A nanobody against a VapC family toxin

The target is a type II toxin-antitoxin system VapC family toxin from the TACK group.

Target sequence: MARCREIVLDSSVVVKWFSAEIKSDEALKLLDSYTEGSNALTVSEILFCEVGNALRYKPDYDAQKWKTALAQLYNLHMNVTHLNQDIILRAGEIAYDGKITFYDALPVAIAEHKKTVCITADEETQYKKLQPKGYPIELL

Starting nanobody (both chains are numbered sequentially): QVQLQESGGGLVQAGGSLRLSCAASGNTDSIGTMGWYRQAPGKEREFVAGILGDSTSYADSVKGRFTISRDNAKNTVYLQMNSLKPEDTAVYYCAAEVFIANRIYWGQGTQVTVSS

Predicted structure:
Amino acid sequence: MARCREIVLDSSVVVKWFSAEIKSDEALKLLDSYTEGSNALTVSEILFCEVGNALRYKPDYDAQKWKTALAQLYNLHMNVTHLNQDIILRAGEIAYDGKITFYDALPVAIAEHKKTVCITADEETQYKKLQPKGYPIELL
Amino acid sequence: QVQLQESGGGLVQAGGSLRLSCAASGNTDSIGTMGWYRQAPGKEREFVAGILGDSTSYADSVKGRFTISRDNAKNTVYLQMNSLKPEDTAVYYCAAEVFIANRIYWGQGTQVTVSS
């Protein structure tokens, strides 16, 4: 039985699946490993809103492409973490401690809760603010 | 990974009809837009027709003569080609765009030859 390593993804990684940008190849390797059964991927409930907003502003997308792409993201059936009070309040503490946005703290709070790591592509606004403080965050 | 298998090509007289089929296999849940392109000898591959949900699009040169359709249950796209002309002679390629991986997958192509 191939039991895979659980990894929490920040939206900055997931949005790279939909574009050809810096580190998109690295992000796609995580998707490929997931579809092959080598990794378990976990995301916040908020991820779908974050990706939905990012895709809304892609120049080559219209409403039909947006709907199809977002439905396919749901159809990956990644582990979606419910944002209960404990996770929400902990994300707030992390946001204040790291001087980052509440939304950027959410996947890190989830990674703490699940005793695993959050992978992010946001070096300056997330990784560098949190990694030196010992939070479970890795750069893509 | 998505694999595409075209069929239905062949030789036909001008004014005739052909129907191309393209069956998708593999990770078909990830497919968004499907479509047809064609490449005549010495020319670049050009768009022919595409379909996403209920939306269809066609190159100007084939409008009114070609119809694209899709059977999602069979993961198959069809190109009905009517009123064929010698300039429609080309290798026709099926394409599947996967938005979530920002990739386009191609079939092997099927030859369509329209004789005068």
């Amino acid at each position: 039985m191939a039991r895979c390593r659980e990894i929490v993804l920040d939206s900055s990684v997931v949005v790279k699946w939909f574009s050809a940008e810096i580190k998109s190849d690295e992000a796609l390797k995580l998707l490929d490993s997931y579809t092959e059964g080598s990794n378990a991927l976990t995301v916040s409930e908020i991820l779908f809103c974050e990706v939905g907003n990012a895709l809304r502003y892609k120049p080559d997308y219209d409403a039909q492409k947006w709907k199809t792409a977002l439905a396919q993201l749901y159809n990956l059936h990644m582990n979606v973490t419910h944002l209960n009070q404990d996770i929400i309040l902990r994300a707030g503490e992390i946001a204040y401690d790291g001087k980052i946005t509440f939304y950027d703290a959410l996947p890190v709070a989830i990674a703490e809760h699940k005793k695993t790591v959050c992978i992010t592509a946001d070096e300056e606004t997330q990784y560098k603010k949190l990694q030196p403080k010992g939070y479970p965050i890795e750069l893509l | 990974q998505v694999q595409l298998q075209e069929s239905g090509g062949g030789l036909v007289q001008a004014g005739g009809s052909l129907r191309l089929s393209c069956a998708a296999s593999g990770n078909t849940d990830s497919i968004g837009t499907m479509g047809w392109y064609r490449q005549a000898p010495g020319k670049e591959r050009e768009f022919v027709a595409g379909i996403l949900g209920d939306s269809t699009s066609y190159a100007d040169s084939v409008k009114g003569r070609f119809t694209i359709s899709r059977d999602n249950a069979k993961n198959t796209v069809y190109l009905q080609m009517n009123s064929l002309k010698p300039e429609d002679t080309a290798v026709y390629y099926c394409a599947a765009e996967v938005f979530i991986a920002n990739r386009i997958y191609w079939g092997q192509g099927t030859q369509v030859t329209v004789s005068s």

All structures and binding changes described here are computed predictions, not laboratory measurements.

1. The nanobody substitution S30F, in CDR1, gives a predicted gain over the starting design. Serine offers only a backbone hydrogen bond to target Q72. Phenylalanine keeps that bond and lays its ring against target Q72, N75 and L76, probably covering helix surface that serine cannot reach. In CDR3, nanobody N102 also gains a backbone-to-backbone hydrogen bond with target W17. The variant becomes the incumbent, the best design so far.

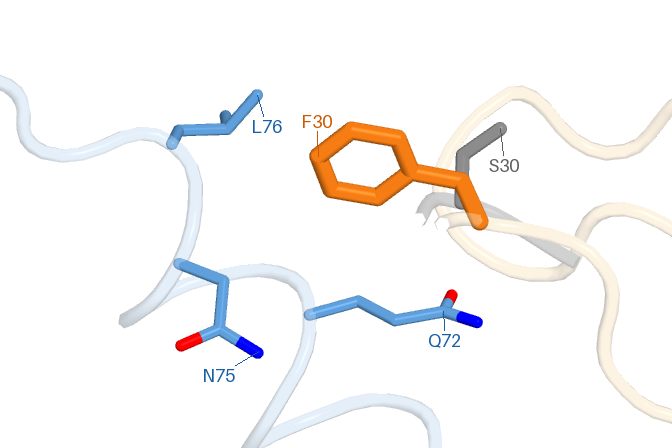
S30F beside target Q72, N75 and L76, with the old side chain gray, the new one orange and target residues blue. The close-ups each come from a single predicted structure, whose polar contacts are dashed; a bond that most other predictions lack is treated as absent in the text.

2. With S55R in CDR2, predicted affinity is essentially unchanged. The serine has no steady contact with the target, whereas arginine forms a salt bridge with target D62. An exposed ion pair may do little more than repay the cost of shedding water and ordering a flexible side chain. The incumbent stays.

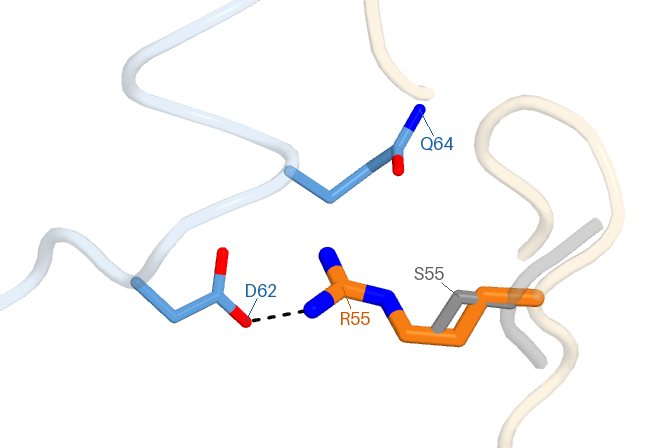
S55R with target D62 and Q64.

3. Pairing I31Y in CDR1 with L52T in CDR2 produces a large predicted loss. Isoleucine only brushes target Q72, and tyrosine merely grazes Q72 and T68. Leucine rests against target Q64, K65 and T68, while the shorter threonine gives up K65. Some contacts appear elsewhere, but nanobody F30 loses its packing against target Q72 and N75, and nanobody N102 its bond to target W17. The interface seems to shift, though this variant cannot show which substitution is responsible. Neither is kept.

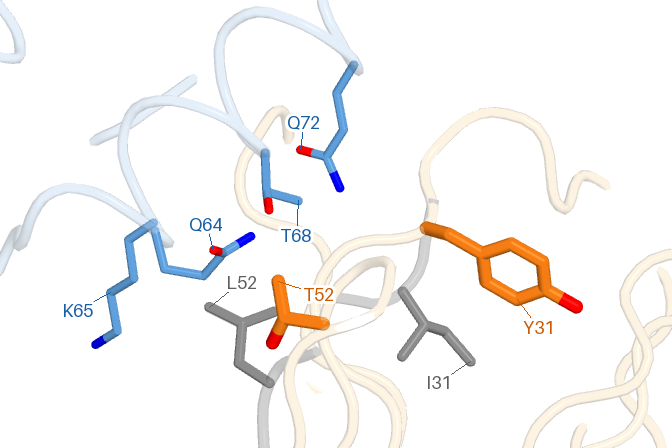
L52T and I31Y with target Q64, K65, T68 and Q72.

4. F99E, in CDR3, is predicted to stabilize the complex. Phenylalanine lies against target K65, T68 and A69. Glutamate retains only the K65 contact but adds a hydrogen bond to target Q72, while nanobody I100 picks up a backbone hydrogen bond to Q72 and packing against target W17. A hydrogen-bond acceptor apparently suits this partly polar surface better than a ring, and may help seat the loop. This variant is the new incumbent.

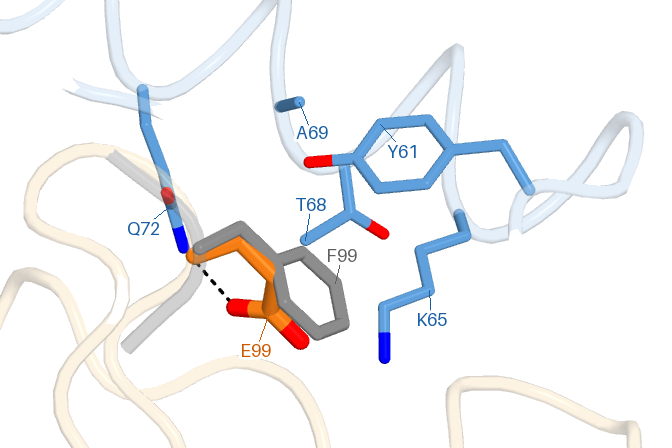
F99E with target Y61, K65, T68, A69 and Q72.

5. The variant carrying T33I in CDR1 and I100M in CDR3 scores far below the incumbent. Threonine is only marginally in contact with target K65, but I100 nestles among target W17, F18, Q72, L73 and L76. The variant cannot be placed reliably on the target, so its new contacts are unknown. Flexible methionine may fill this largely hydrophobic site less well than branched isoleucine, although T33I could equally be at fault. Both are dropped.

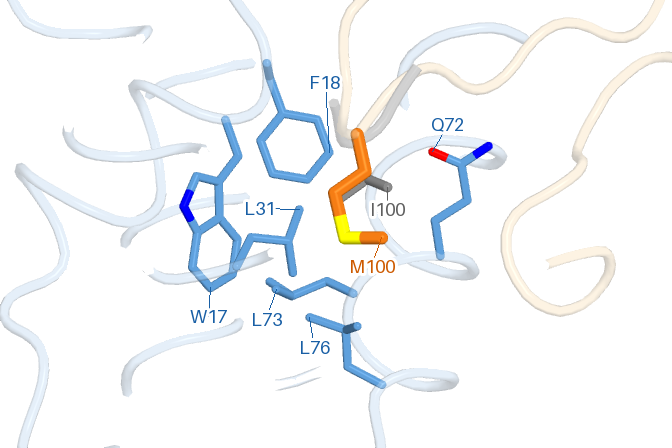
I100M with target W17, F18, L31, Q72, L73 and L76.

6. Predicted affinity falls sharply with F30S, which restores the original CDR1 serine. The ring that covers target Q72, N75 and L76 is gone, and the model no longer settles on a binding mode. The starting design does form an interface with serine here, but it has F99, which suggests that the benefit of nanobody E99 depends on F30. The phenylalanine stays.

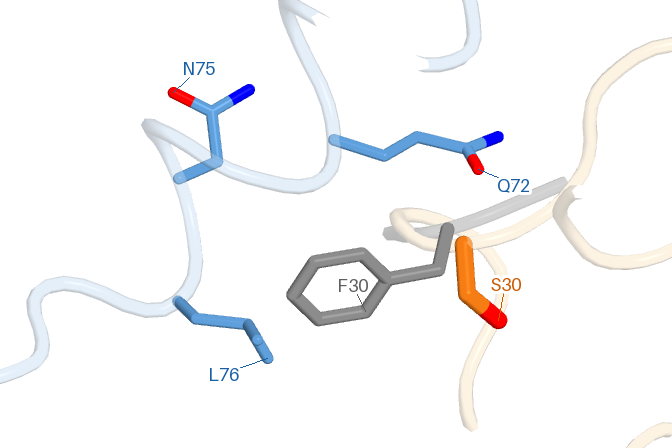
F30S, laid onto the earlier design's pose, with target Q72, N75 and L76.

7. Together, T33S in CDR1 and L52E in CDR2 give a predicted loss. Serine, like threonine, just grazes target K65. Glutamate keeps leucine's contact with target Q64 and replaces its packing against K65 and T68 with a salt bridge and a hydrogen bond, respectively. These may not repay the cost of taking a charge out of water, but the effect cannot be separated from that of T33S. The incumbent stands.

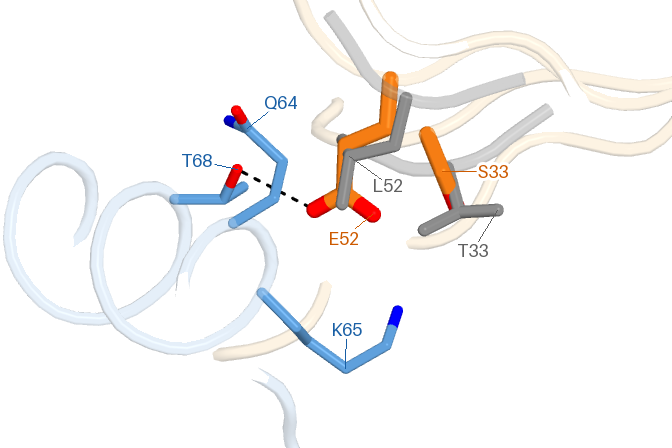
L52E and T33S with target Q64, K65 and T68.

8. I100F, in CDR3, is predicted to destabilize the complex severely. Isoleucine fits against target W17, F18, Q72, L73 and L76, whereas phenylalanine yields no dependable model of the complex. Both side chains are hydrophobic, so the likely difficulty is shape: a broad, rigid ring may not fit where a compact branched chain does. I100 is retained.

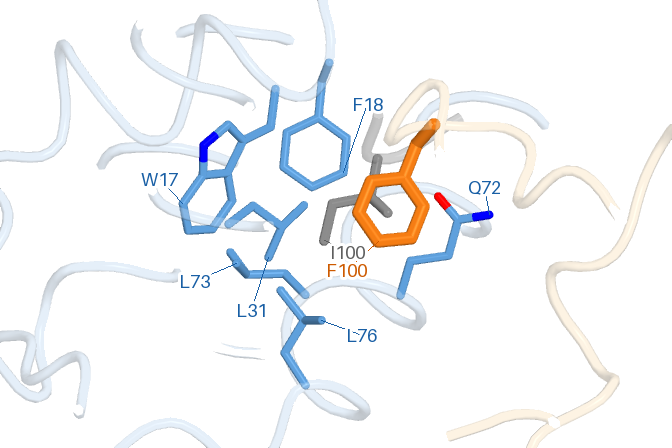
I100F with target W17, F18, L31, Q72, L73 and L76.

9. Combining F30L and G32K in CDR1 brings a large predicted loss. In the incumbent, F30 covers target Q72, N75 and L76, and G32 sits at the edge of contact with target T68 and Q72. The variant's placement is too uncertain to assign contacts. Removing the ring could cost packing, and lysine could crowd the space beside glycine, but their shares are unresolved. Neither is carried forward.

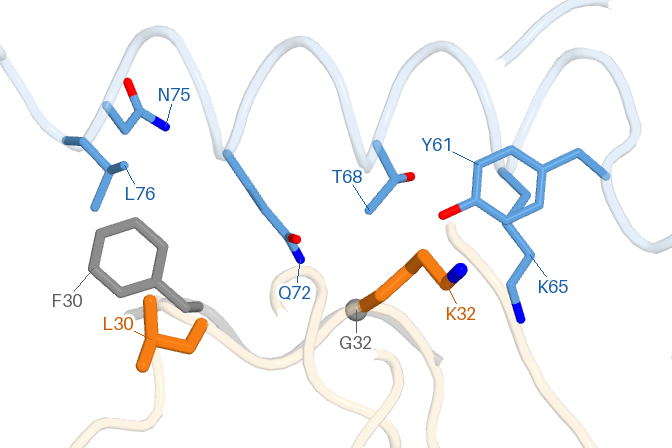
F30L and G32K, laid onto the earlier design's pose, with target Y61, K65, T68, Q72, N75 and L76.

10. The CDR2 variant G53Y scores below the incumbent. Glycine has only a glancing contact with target Q64, while tyrosine leans against target T68. The added contact does not explain the loss; one possibility is that the loop needs glycine's backbone freedom. G53 remains.

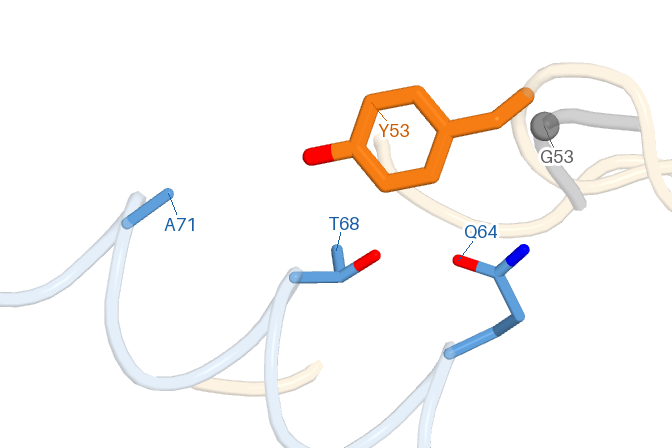
G53Y with target Q64, T68 and A71.

11. With G32I alone in CDR1, predicted affinity drops steeply. Glycine scarcely meets target T68 and Q72, yet isoleucine leaves the nanobody without a credible docked position. Glycine may allow a close approach to the helix, or a loop conformation that bulkier residues resist. Either would also fit the loss in the G32K variant. The incumbent is unchanged.

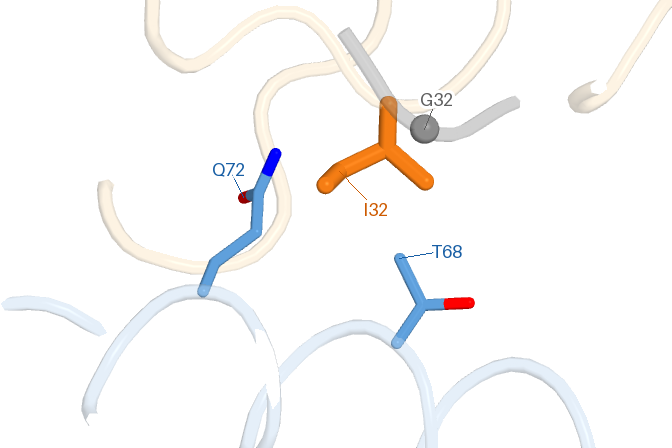
G32I with target T68 and Q72.

12. Predicted affinity rises when L52I in CDR2 is joined by A101R in CDR3. Isoleucine preserves leucine's contacts with target Q64, K65 and T68. Alanine only skims target W17, L28 and L31, whereas arginine runs along target L28 and L31, forms a salt bridge with target D32 and hydrogen-bonds to target T35. Nanobody R103 gives up its own bridge to that aspartate, and nanobody E99 gains contact with target A69. Arginine's hydrocarbon stem and charged tip suit this mixed patch and plausibly explain the gain, though neither substitution is tested alone. Both enter the incumbent.

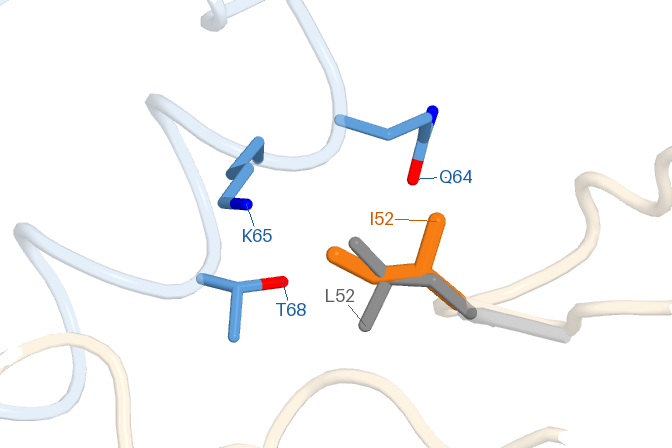
L52I with target Q64, K65 and T68.

13. G32Y in CDR1 with R101I in CDR3 scores far below the new incumbent, and no trustworthy complex emerges. Tyrosine adds bulk where glycine lightly meets target T68 and Q72. Isoleucine could in principle touch target L28 and L31, but cannot reproduce arginine's polar bonds to target D32 and T35. Since G32I alone gives a large loss, this result says little about position 101 by itself. Both are discarded.

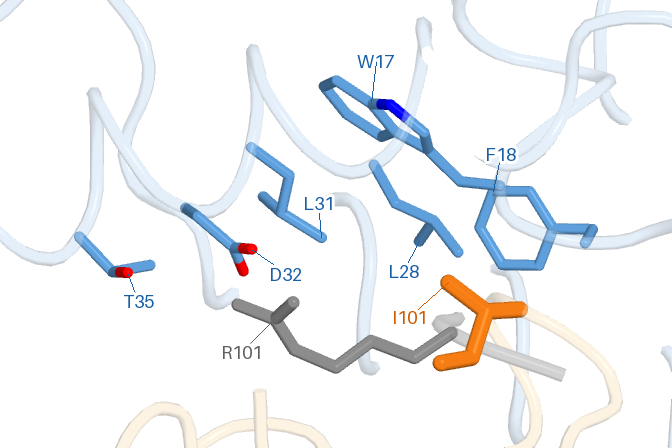
R101I with target W17, F18, L28, L31, D32 and T35.

14. On its own, the CDR1 substitution F30L is predicted to destabilize the complex. Leucine maintains the backbone hydrogen bond and packing with target Q72 but loses target N75 and L76. As with serine, the loss suggests that the position needs the reach and broad face of the ring. F30 is kept.

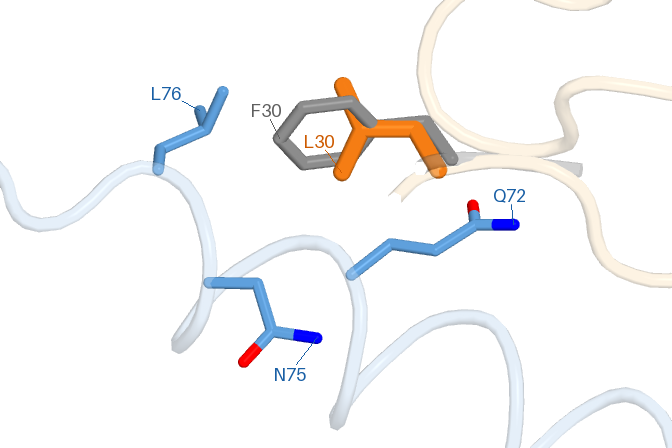
F30L with target Q72, N75 and L76.

15. A large predicted loss follows I31Y in CDR1. Isoleucine brushes target Q72, and tyrosine makes only faint contact with Q72 and T68. Nanobody D29 gains contact with target N75, but nanobody I52, R101 and N102 lose their links to target T68, T35 and W17, respectively. The W17 bond also disappears in variant 3, suggesting that tyrosine here disturbs how the whole binding surface sits. The incumbent holds.

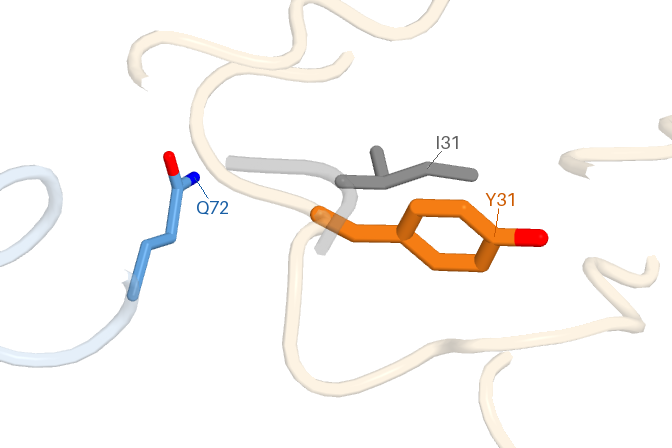
I31Y with target Q72.

16. The pair F30H in CDR1 and I100F in CDR3 scores far below the incumbent. Both original residues contact target Q72 and L76, and the variant has no well-defined bound arrangement. Histidine is smaller and more polar than phenylalanine, but I100F alone already causes a large loss, so histidine's own effect is unknown. Neither is adopted.

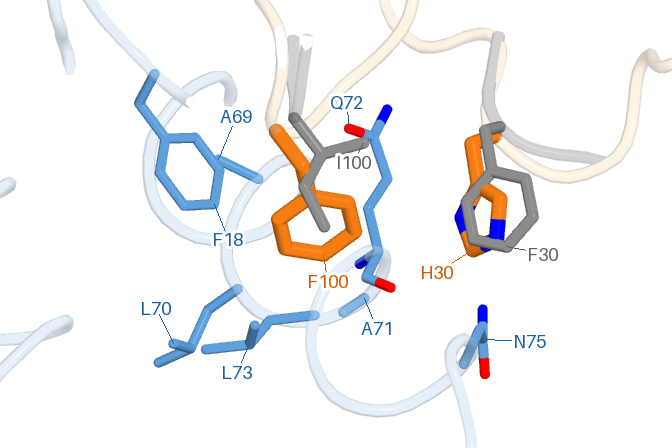
I100F and F30H, laid onto the earlier design's pose, with target F18, A69, L70, A71, Q72, L73 and N75.

17. With G32R in CDR1 and N102Y in CDR3, predicted affinity falls heavily, and the nanobody's position becomes uncertain. Arginine replaces the glycine near target T68 and Q72. Tyrosine replaces an asparagine that rests against target F18 and S19 and bonds through its backbone to W17. The result matches every other variant that enlarges nanobody position 32, so N102Y cannot be judged separately. The incumbent stays.

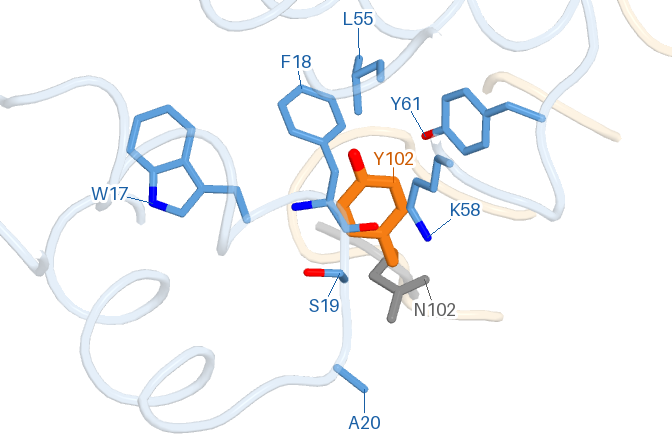
N102Y, laid onto the earlier design's pose, with target W17, F18, S19, A20, L55, K58 and Y61.

The best design overall is variant 12, which carries S30F, L52I, F99E and A101R. It scores far above the starting design, and its interface is predicted with confidence.

Final sequence: QVQLQESGGGLVQAGGSLRLSCAASGNTDFIGTMGWYRQAPGKEREFVAGIIGDSTSYADSVKGRFTISRDNAKNTVYLQMNSLKPEDTAVYYCAAEVEIRNRIYWGQGTQVTVSS

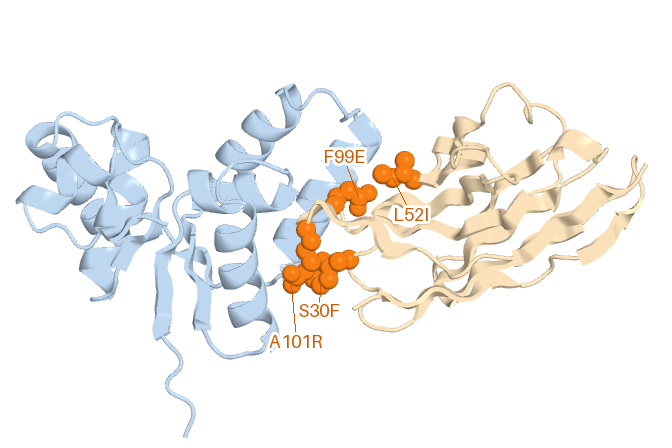
The final complex, with the target pale blue, the nanobody pale orange and side chains that differ from the start as orange spheres.

For this target, the predictions favor hydrophobic side chains of particular shapes, flanked by well-placed polar groups. Nanobody position 100 suits a compact branched residue, isoleucine, against target W17, F18, L73 and L76. Position 30 suits phenylalanine, which spans target Q72, N75 and L76, and position 52 takes leucine or isoleucine against target Q64, K65 and T68.

Target Q72 is the polar hub, hydrogen-bonding with nanobody F30, E99 and I100, and glutamate is favored at 99 when F30 is present. Nanobody E97 pairs with target K65, and nanobody N102 bonds to the backbone of target W17. At 101, the best design uses a long, positively charged side chain to cross target L28 and L31 and reach target D32 and T35.

The predictions argue against smaller residues at nanobody position 30, phenylalanine at 100, tyrosine at 31 or 53, and bulk in place of G32. A residue with little target contact is not necessarily free to change, and an added salt bridge, as at position 55, need not bring a predicted gain.